# Side-chain changes in a minibinder against a Rhizobium HD-GYP protein

The site on this target, an HD-GYP domain-containing protein from an unclassified Rhizobium, mixed greasy and charged side chains across several helices and loops. A binder had to cover the nonpolar surface without stranding polar groups away from water. Nothing was tested at the bench: all structures and binding outcomes came from computation.

Target sequence, possibly a single domain of the protein: MRTHPVQGYRMIASIPGIPKAILDICLHHHEKFDGTGYPHNLGGNDIPYVARIAAICDVYDALSTIRAYKRAWSQAEVIDAMLSSRGHFDPELLKPFVSRMIIGDVIR

Starting binder, a 64-residue miniprotein: MKKKKKKKKKKKEELSYLLYLVRLARSILKWYAFTGDGNSESKEVAKEIKELLRVVEKKIAELA

Here is the predicted structure of the unmutated complex.
Amino acid sequence: MRTHPVQGYRMIASIPGIPKAILDICLHHHEKFDGTGYPHNLGGNDIPYVARIAAICDVYDALSTIRAYKRAWSQAEVIDAMLSSRGHFDPELLKPFVSRMIIGDVIR
Amino acid sequence: MKKKKKKKKKKKEELSYLLYLVRLARSILKWYAFTGDGNSESKEVAKEIKELLRVVEKKIAELA
Repeated sequence: MRTHPVQGYRMIASIPGIPKAILDICLHHHEKFDGTGYPHNLGGNDIPYVARIAAICDVYDALSTIRAYKRAWSQAEVIDAMLSSRGHFDPELLKPFVSRMIIGDVIR
Repeated sequence: MKKKKKKKKKKKEELSYLLYLVRLARSILKWYAFTGDGNSESKEVAKEIKELLRVVEKKIAELA
């Protein structure tokens, strides 16, 4: 069974001069804050900071976008799903993200 | 001829992943800009992402 983060990491790592932050995103943005993610089961602050942000952005974008589904989720539906996903996201990063989305300052 | 089709399929998969990575990187940059919660370390990470985004976009152009 193929693993997207490892495949992406290998592709990007071959580019000379790639900063560590990009490699961290590629490899770890599917880690979960409670340690149940992959590929290395990192938890909490052991997950690189930028990868914790990437996890939030990736899931928000995925749920907000029309894909194989007939319709995208509303902003409220996405936020509720993300808040209900206990242990998935860094709460110190998710809270300000959600607060900014509720205020409505983000371009849609 | 089979080698040519296999190479084209692999190139298409690589392009699709790089495009996804560009979208993700841009979302992260918007998050940094929007939240305004940048300490000096967060600003440095944002600079690194901006710089490398250009490298990845160049790679995408070479594959396209």

The binder met the target with two helices. Each step mutated the parent, meaning the best design up to that point, and was compared with it.

## Step 1: R23→Q and L24→S

In the binder's first helix, R23 grazed target D61 and T65, while L24 lay against target C57 and D58. The mutated interface was predicted to be worse than the parent's. No reliable bound structure emerged. Serine may have left a gap where leucine sat, although the two mutations were not separated.

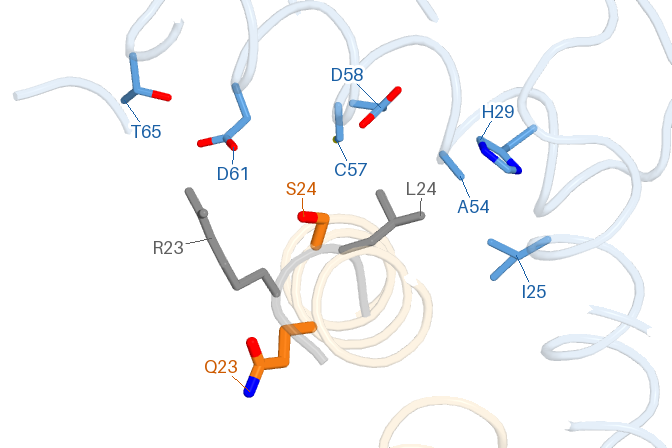
Binder L24→S and R23→Q near target C57, D58, D61 and T65, with old side chains gray, new ones orange and target residues blue. Each close-up shows one of several predicted models, with close polar atoms joined by dashes; the text goes by what most predictions agree on, which may be fewer bonds.

## Step 2: L52→Y

Binder L52, in the second helix, rested on target I22. With tyrosine in its place, predicted affinity held, and the parent was retained. The ring also reached target I18 and P19, so a wider footprint alone was evidently not enough.

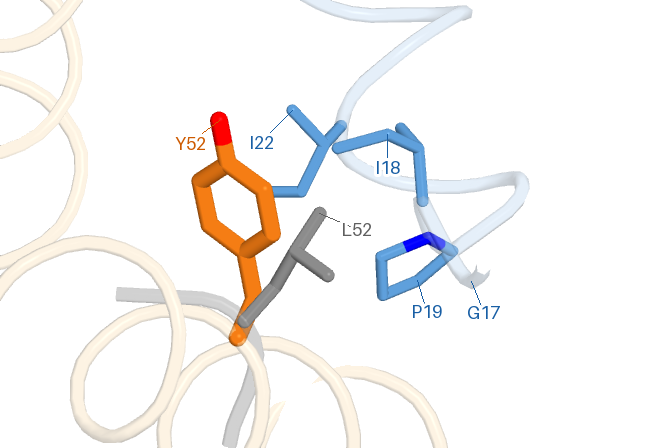
Binder L52→Y beside target I18, P19 and I22.

## Step 3: L18→I and I28→H

Binder L18 brushed target I12, and I28 nestled against target I53, A54 and C57. Given both mutations, modelled binding dropped. The variant could not be placed with confidence. A polar imidazole plausibly suited that nonpolar patch poorly, though L18→I may have contributed.

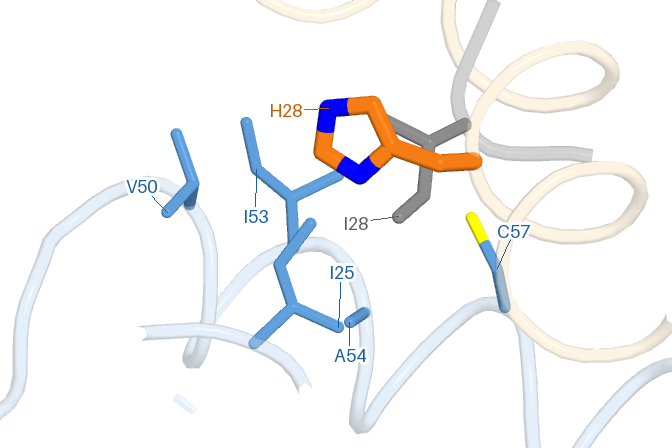
Binder I28→H among target I53, A54 and C57.

## Step 4: L24→Q

Binder L24, which covered target C57 and D58, was mutated alone. Glutamine impaired predicted binding and left the bound arrangement uncertain. Because it is no smaller than leucine, the result suggested that this position needed nonpolar character or branching as well as volume.

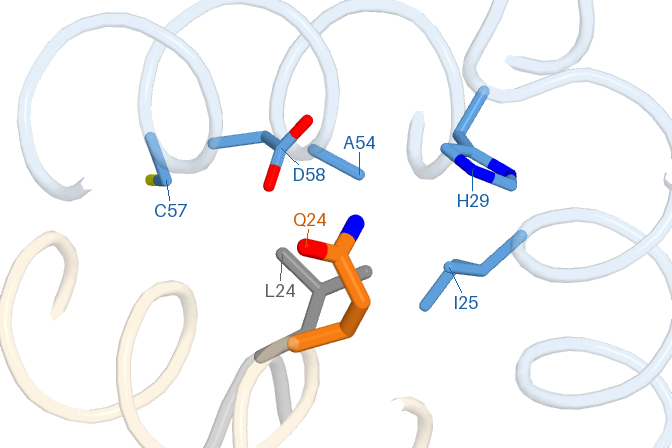
Binder L24→Q near target A54, C57 and D58.

## Step 5: Y17→V and Y20→F

Binder Y17 covered target G8, M11 and I12, and Y20 hydrogen-bonded to target H29 and D58. The modelled interaction was essentially undisturbed by the pair, and the parent stayed. V17 kept G8 and I12, while F20, lacking a hydroxyl, simply leaned on H29. Binder E14 also lost target M11. The tyrosine hydrogen bonds thus appeared dispensable, at least alongside V17.

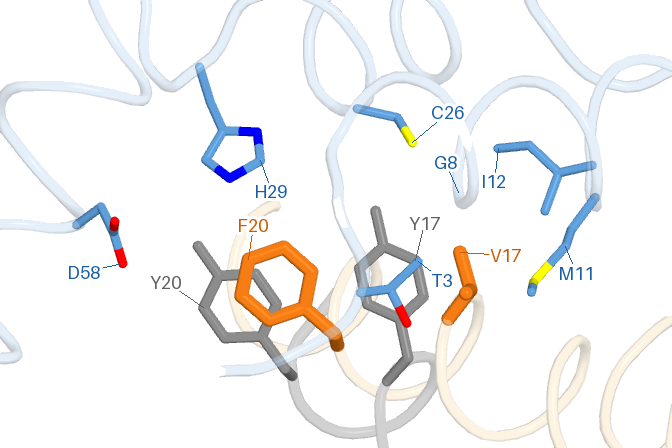
Binder Y17→V and Y20→F with target G8, M11, I12, H29 and D58.

## Step 6: L24→N, K30→R, F34→A and E48→D

Binder L24 sat on target C57 and D58, and K30 had no lasting partner. F34 made a backbone hydrogen bond with target R100, and E48 touched target P19. The computed interface was likely poorer than the parent's. No dependable complex was obtained. Another polar residue at 24 fitted the earlier losses, but any of the mutations could have mattered.

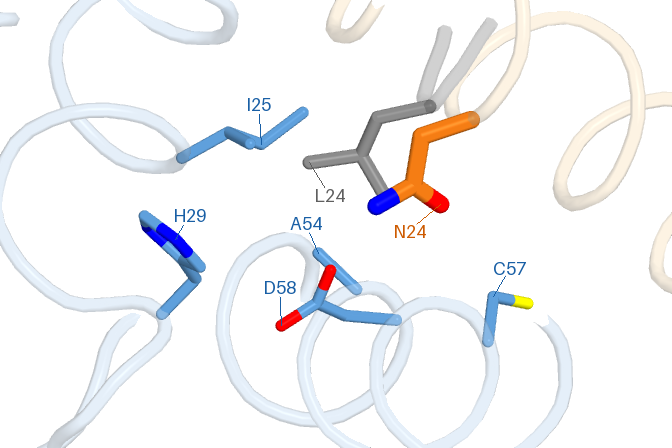
Binder L24→N facing target A54, C57 and D58.

## Step 7: L21→A, R23→E, L24→E and I28→R

Binder L21 contacted target I12 and C26, and R23 skimmed target D61 and T65. L24 and I28 together spanned target I53, A54, C57 and D58. When these mutations went in, predicted affinity fell. The binder found no well-defined position. Charges on a greasy surface, including a carboxylate near target D58, were a likely cause, along with the shortened side chain at 21.

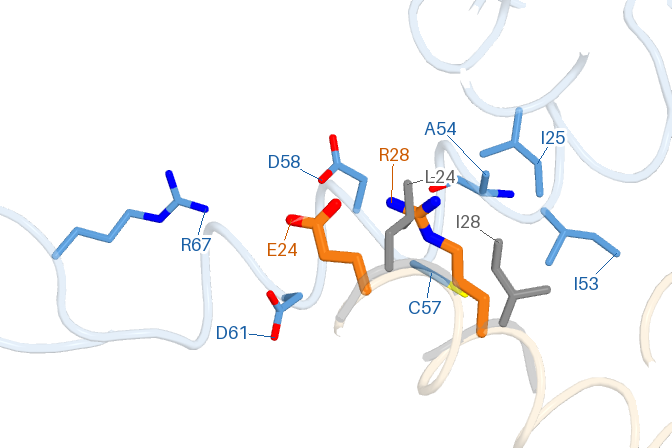
Binder I28→R and L24→E, laid onto the earlier design's pose, near target I53, C57 and D58.

## Step 8: E48→D and L52→F

Binder E48 rested on target P19, and L52 on target I22. Predicted binding rose sharply, and this variant became the parent. D48 touched target P19 and A21, while F52 covered target I18, P19 and I22. Elsewhere, binder L18 gained target I15 and binder V55 gained target G17.

The second helix seemed to settle more fully onto this nonpolar loop. Tyrosine had reached the same residues as F52 without benefit, so the missing hydroxyl, the shorter acid at 48, or both could have made the difference.

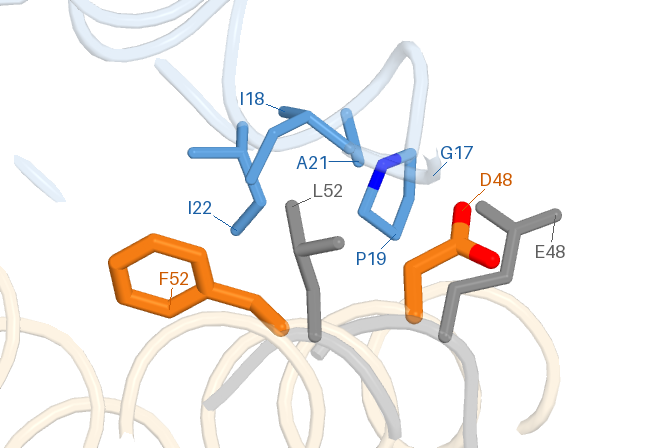
Binder L52→F and E48→D against target I18, P19, A21 and I22.

## Step 9: A33→D and S42→R

Binder A33 had no consistent contact, and S42 only brushed target Y49. The mutations did not appreciably move predicted binding and were set aside. D33 grazed target R100 and R42 lay against target Y49, while binder F34 traded packing on target R100 for target I53. These peripheral changes apparently added little overall.

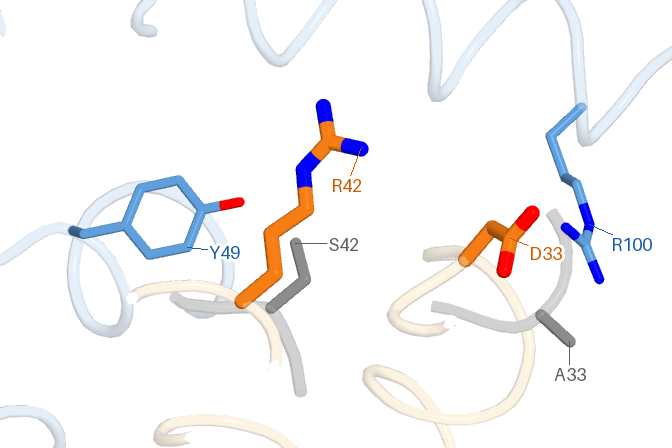
Binder S42→R and A33→D with target Y49 and R100.

## Step 10: F34→Y

Binder F34 leaned on target R100 and hydrogen-bonded to it through the backbone. Tyrosine left the computed interaction about as it was, so the parent remained. Y34 made only a glancing contact with R100, suggesting that little depended on this pairing.

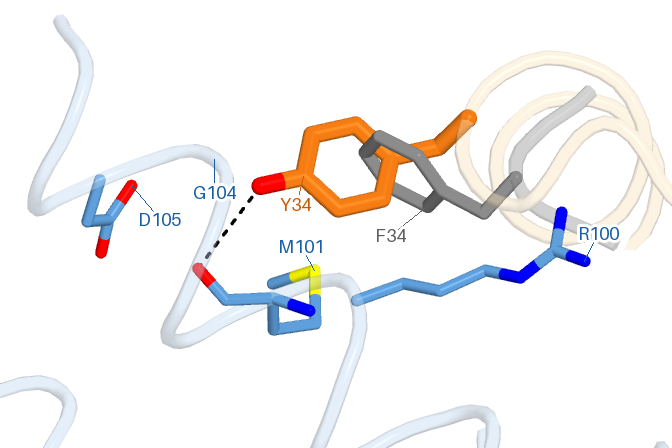
Binder F34→Y beside target R100 and M101.

## Step 11: S27→K, D48→Q, I49→Y and E51→D

Binder S27 hydrogen-bonded to target D61. D48 and E51 both met target P19, with D48 also on target A21, and I49 lightly touched target I22 and I25. The predicted interface was far worse than the parent's. No trustworthy bound model resulted. The bulkier K27 or Y49 may have crowded the binder off the surface, but no single cause was isolated.

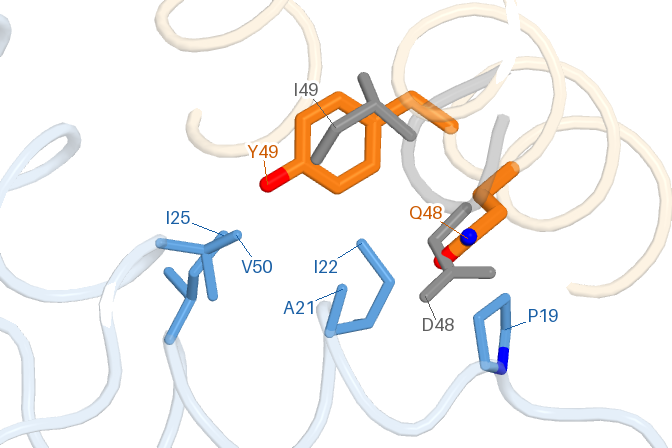
Binder D48→Q and I49→Y near target P19, A21, I22 and I25.

## Step 12: K12→E, E14→M, W31→Q and E41→R

Binder K12 had no regular partner, E14 touched target M11, and E41 touched target Y49. W31 spread over target I53, C57, P96 and F97. With these mutations, expected affinity rose, and the variant took over as parent.

Q31 met target C57, F97 and M101 and formed a backbone hydrogen bond with target R100. M14 stayed on M11, plausibly a better match for it than an acid, and E12 remained off the interface. R41 kept target Y49 but approached the like charge of target R52. The gain could not be assigned to one mutation.

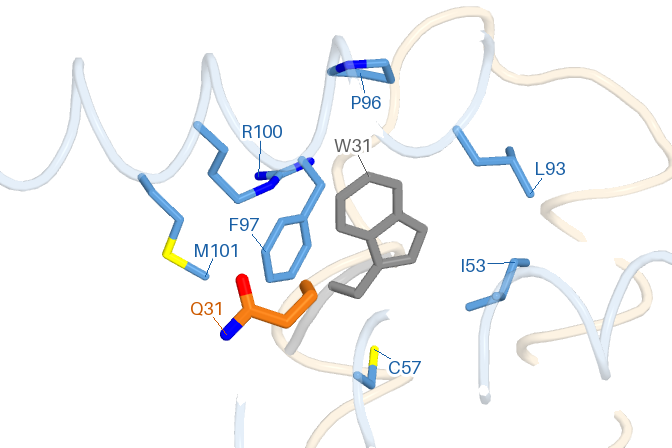
Binder W31→Q among target I53, C57, F97, R100 and M101.

## Step 13: M14→Q and Y17→R

Binder M14 lay on target M11, and Y17 covered target G8, M11, I12 and C26. Modelled binding declined. Q14 kept M11, whereas R17 held only M11 and I12; binder K30 gained a backbone hydrogen bond with target R100. Since a variant with the small V17 had been tolerated, added polarity seemed a likelier cause than loss of the ring.

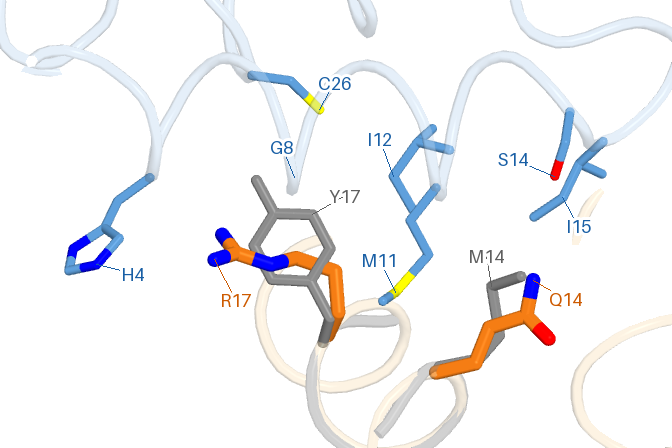
Binder Y17→R and M14→Q over target G8, M11, I12 and C26.

## Step 14: Y32→L

Binder Y32 contacted target I53, C57, L93 and F97 and hydrogen-bonded to the L93 backbone. Leucine improved predicted binding and was carried forward.

L32 itself merely grazed target Y49 and I53. Binder L24 gained target A54, S27 gained target C57, and Q31 hydrogen-bonded to target R100 while releasing target C57 and M101. Binder K59 lost target I15. Removing the bulky ring may have let the first helix seat better, though the contacts did not settle this.

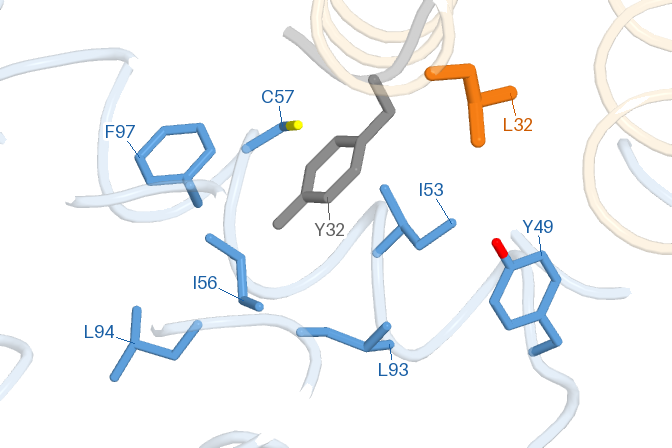
Binder Y32→L near target Y49, I53, L93 and F97.

## Step 15: L21→I

Binder L21 bridged target I12 and C26. The modelled interaction was little affected by isoleucine, and the parent was kept. I21 retained only C26, while binder M14 picked up target I15 and binder I28 picked up target I25, perhaps offsetting the loss.

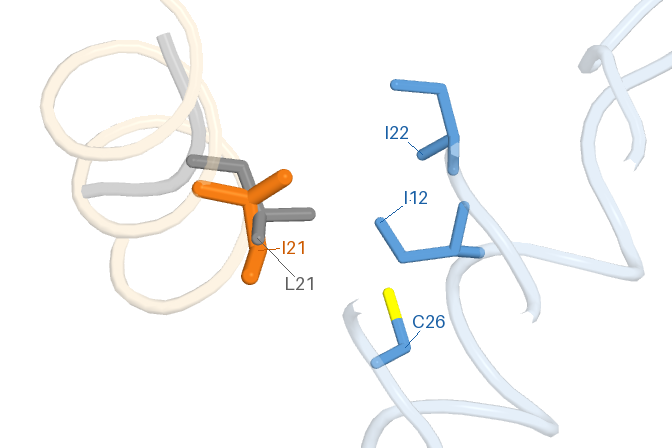
Binder L21→I beside target I12 and C26.

## Step 16: E13→R, Y17→H, Q31→E and D48→G

Binder E13 skimmed target M11, and Y17 covered target T3, G8, M11, I12 and C26. Q31 touched target F97 and hydrogen-bonded to target R100, while D48 sat on target P19 and A21. The new interface was predicted to be weaker than the parent's.

H17 hydrogen-bonded to the G8 backbone but lost T3 and C26, and E31 formed a salt bridge with R100. R13 and G48 made only faint contacts. Among other shifts, binder L24 lost target A54, and F34 lost target S99 and I103. The new polar bonds apparently did not repay the lost packing.

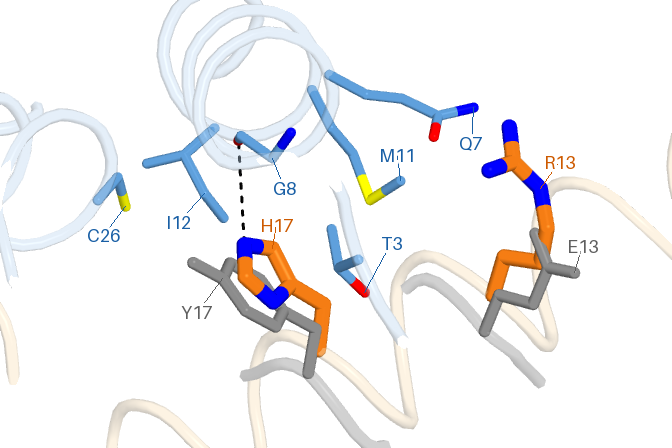
Binder Y17→H and E13→R with target Q7, G8, M11 and I12.

## Step 17: V45→L and E51→Q

Binder V45 rested on target Y49 and V50, and E51 on target P19. With both mutated, predicted affinity held, and the parent stood. L45 kept the same partners, and Q51 added a hydrogen bond to the target G17 backbone. Binder D48 lost target A21 and F52 lost target P19, which may have cancelled small gains elsewhere.

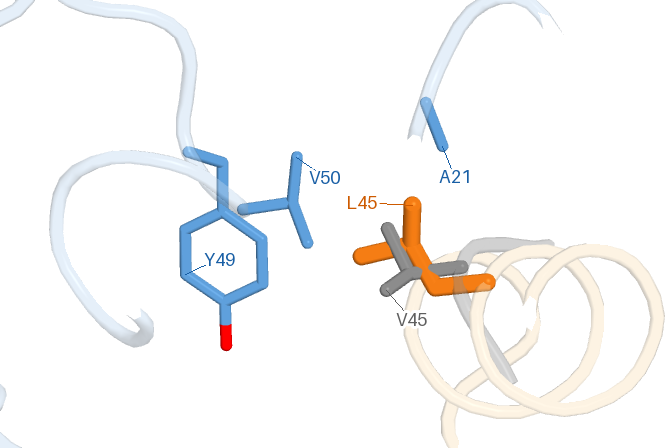
Binder V45→L against target Y49 and V50.

## The resulting design

The best design came from step 14 and carried K12→E, E14→M, W31→Q, Y32→L, E41→R, E48→D and L52→F. It was predicted to bind far better than the starting binder, with a confidently modelled interface.

Final sequence: MKKKKKKKKKKEEMLSYLLYLVRLARSILKQLAFTGDGNSRSKEVAKDIKEFLRVVEKKIAELA

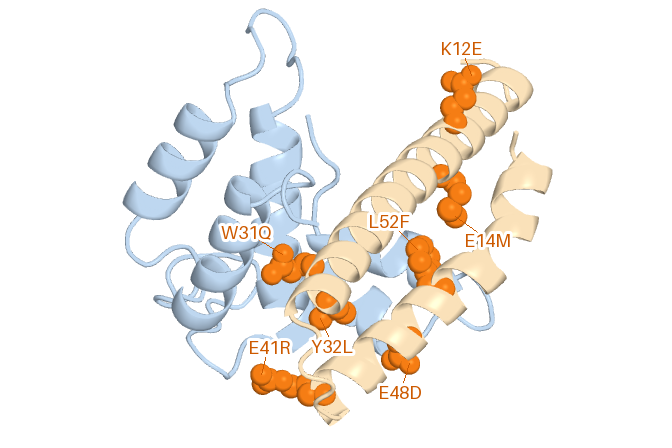
The whole final complex, with the target pale blue, the binder pale orange and side chains that differ from the start as orange spheres.

## What the target wanted from a binder

The predictions favored a nonpolar stripe along the binder's first helix. It comprised L24 and I28 over target I53, A54 and C57, leucine or isoleucine at 21 against target C26, and hydrophobic side chains at 14 and 17 around target M11 and I12. Every variant with a polar residue at 24 or 28 fared worse, although only L24→Q was tried alone. Variants with arginine or histidine at 17 also declined.

On the second helix, the largest predicted gain came from F52 and D48 together, against target I18 through I22. Near target F97 and R100, the models accepted glutamine at binder position 31 and preferred leucine to tyrosine at 32. They also favored retaining the small S27 beside target D61, though that evidence came from a combined change.

The predictions argued against putting charge into the nonpolar stripe or giving up its packing for polar bonds. Extra bulk, hydrogen bonds and contacts at the rim did not by themselves signal a better design.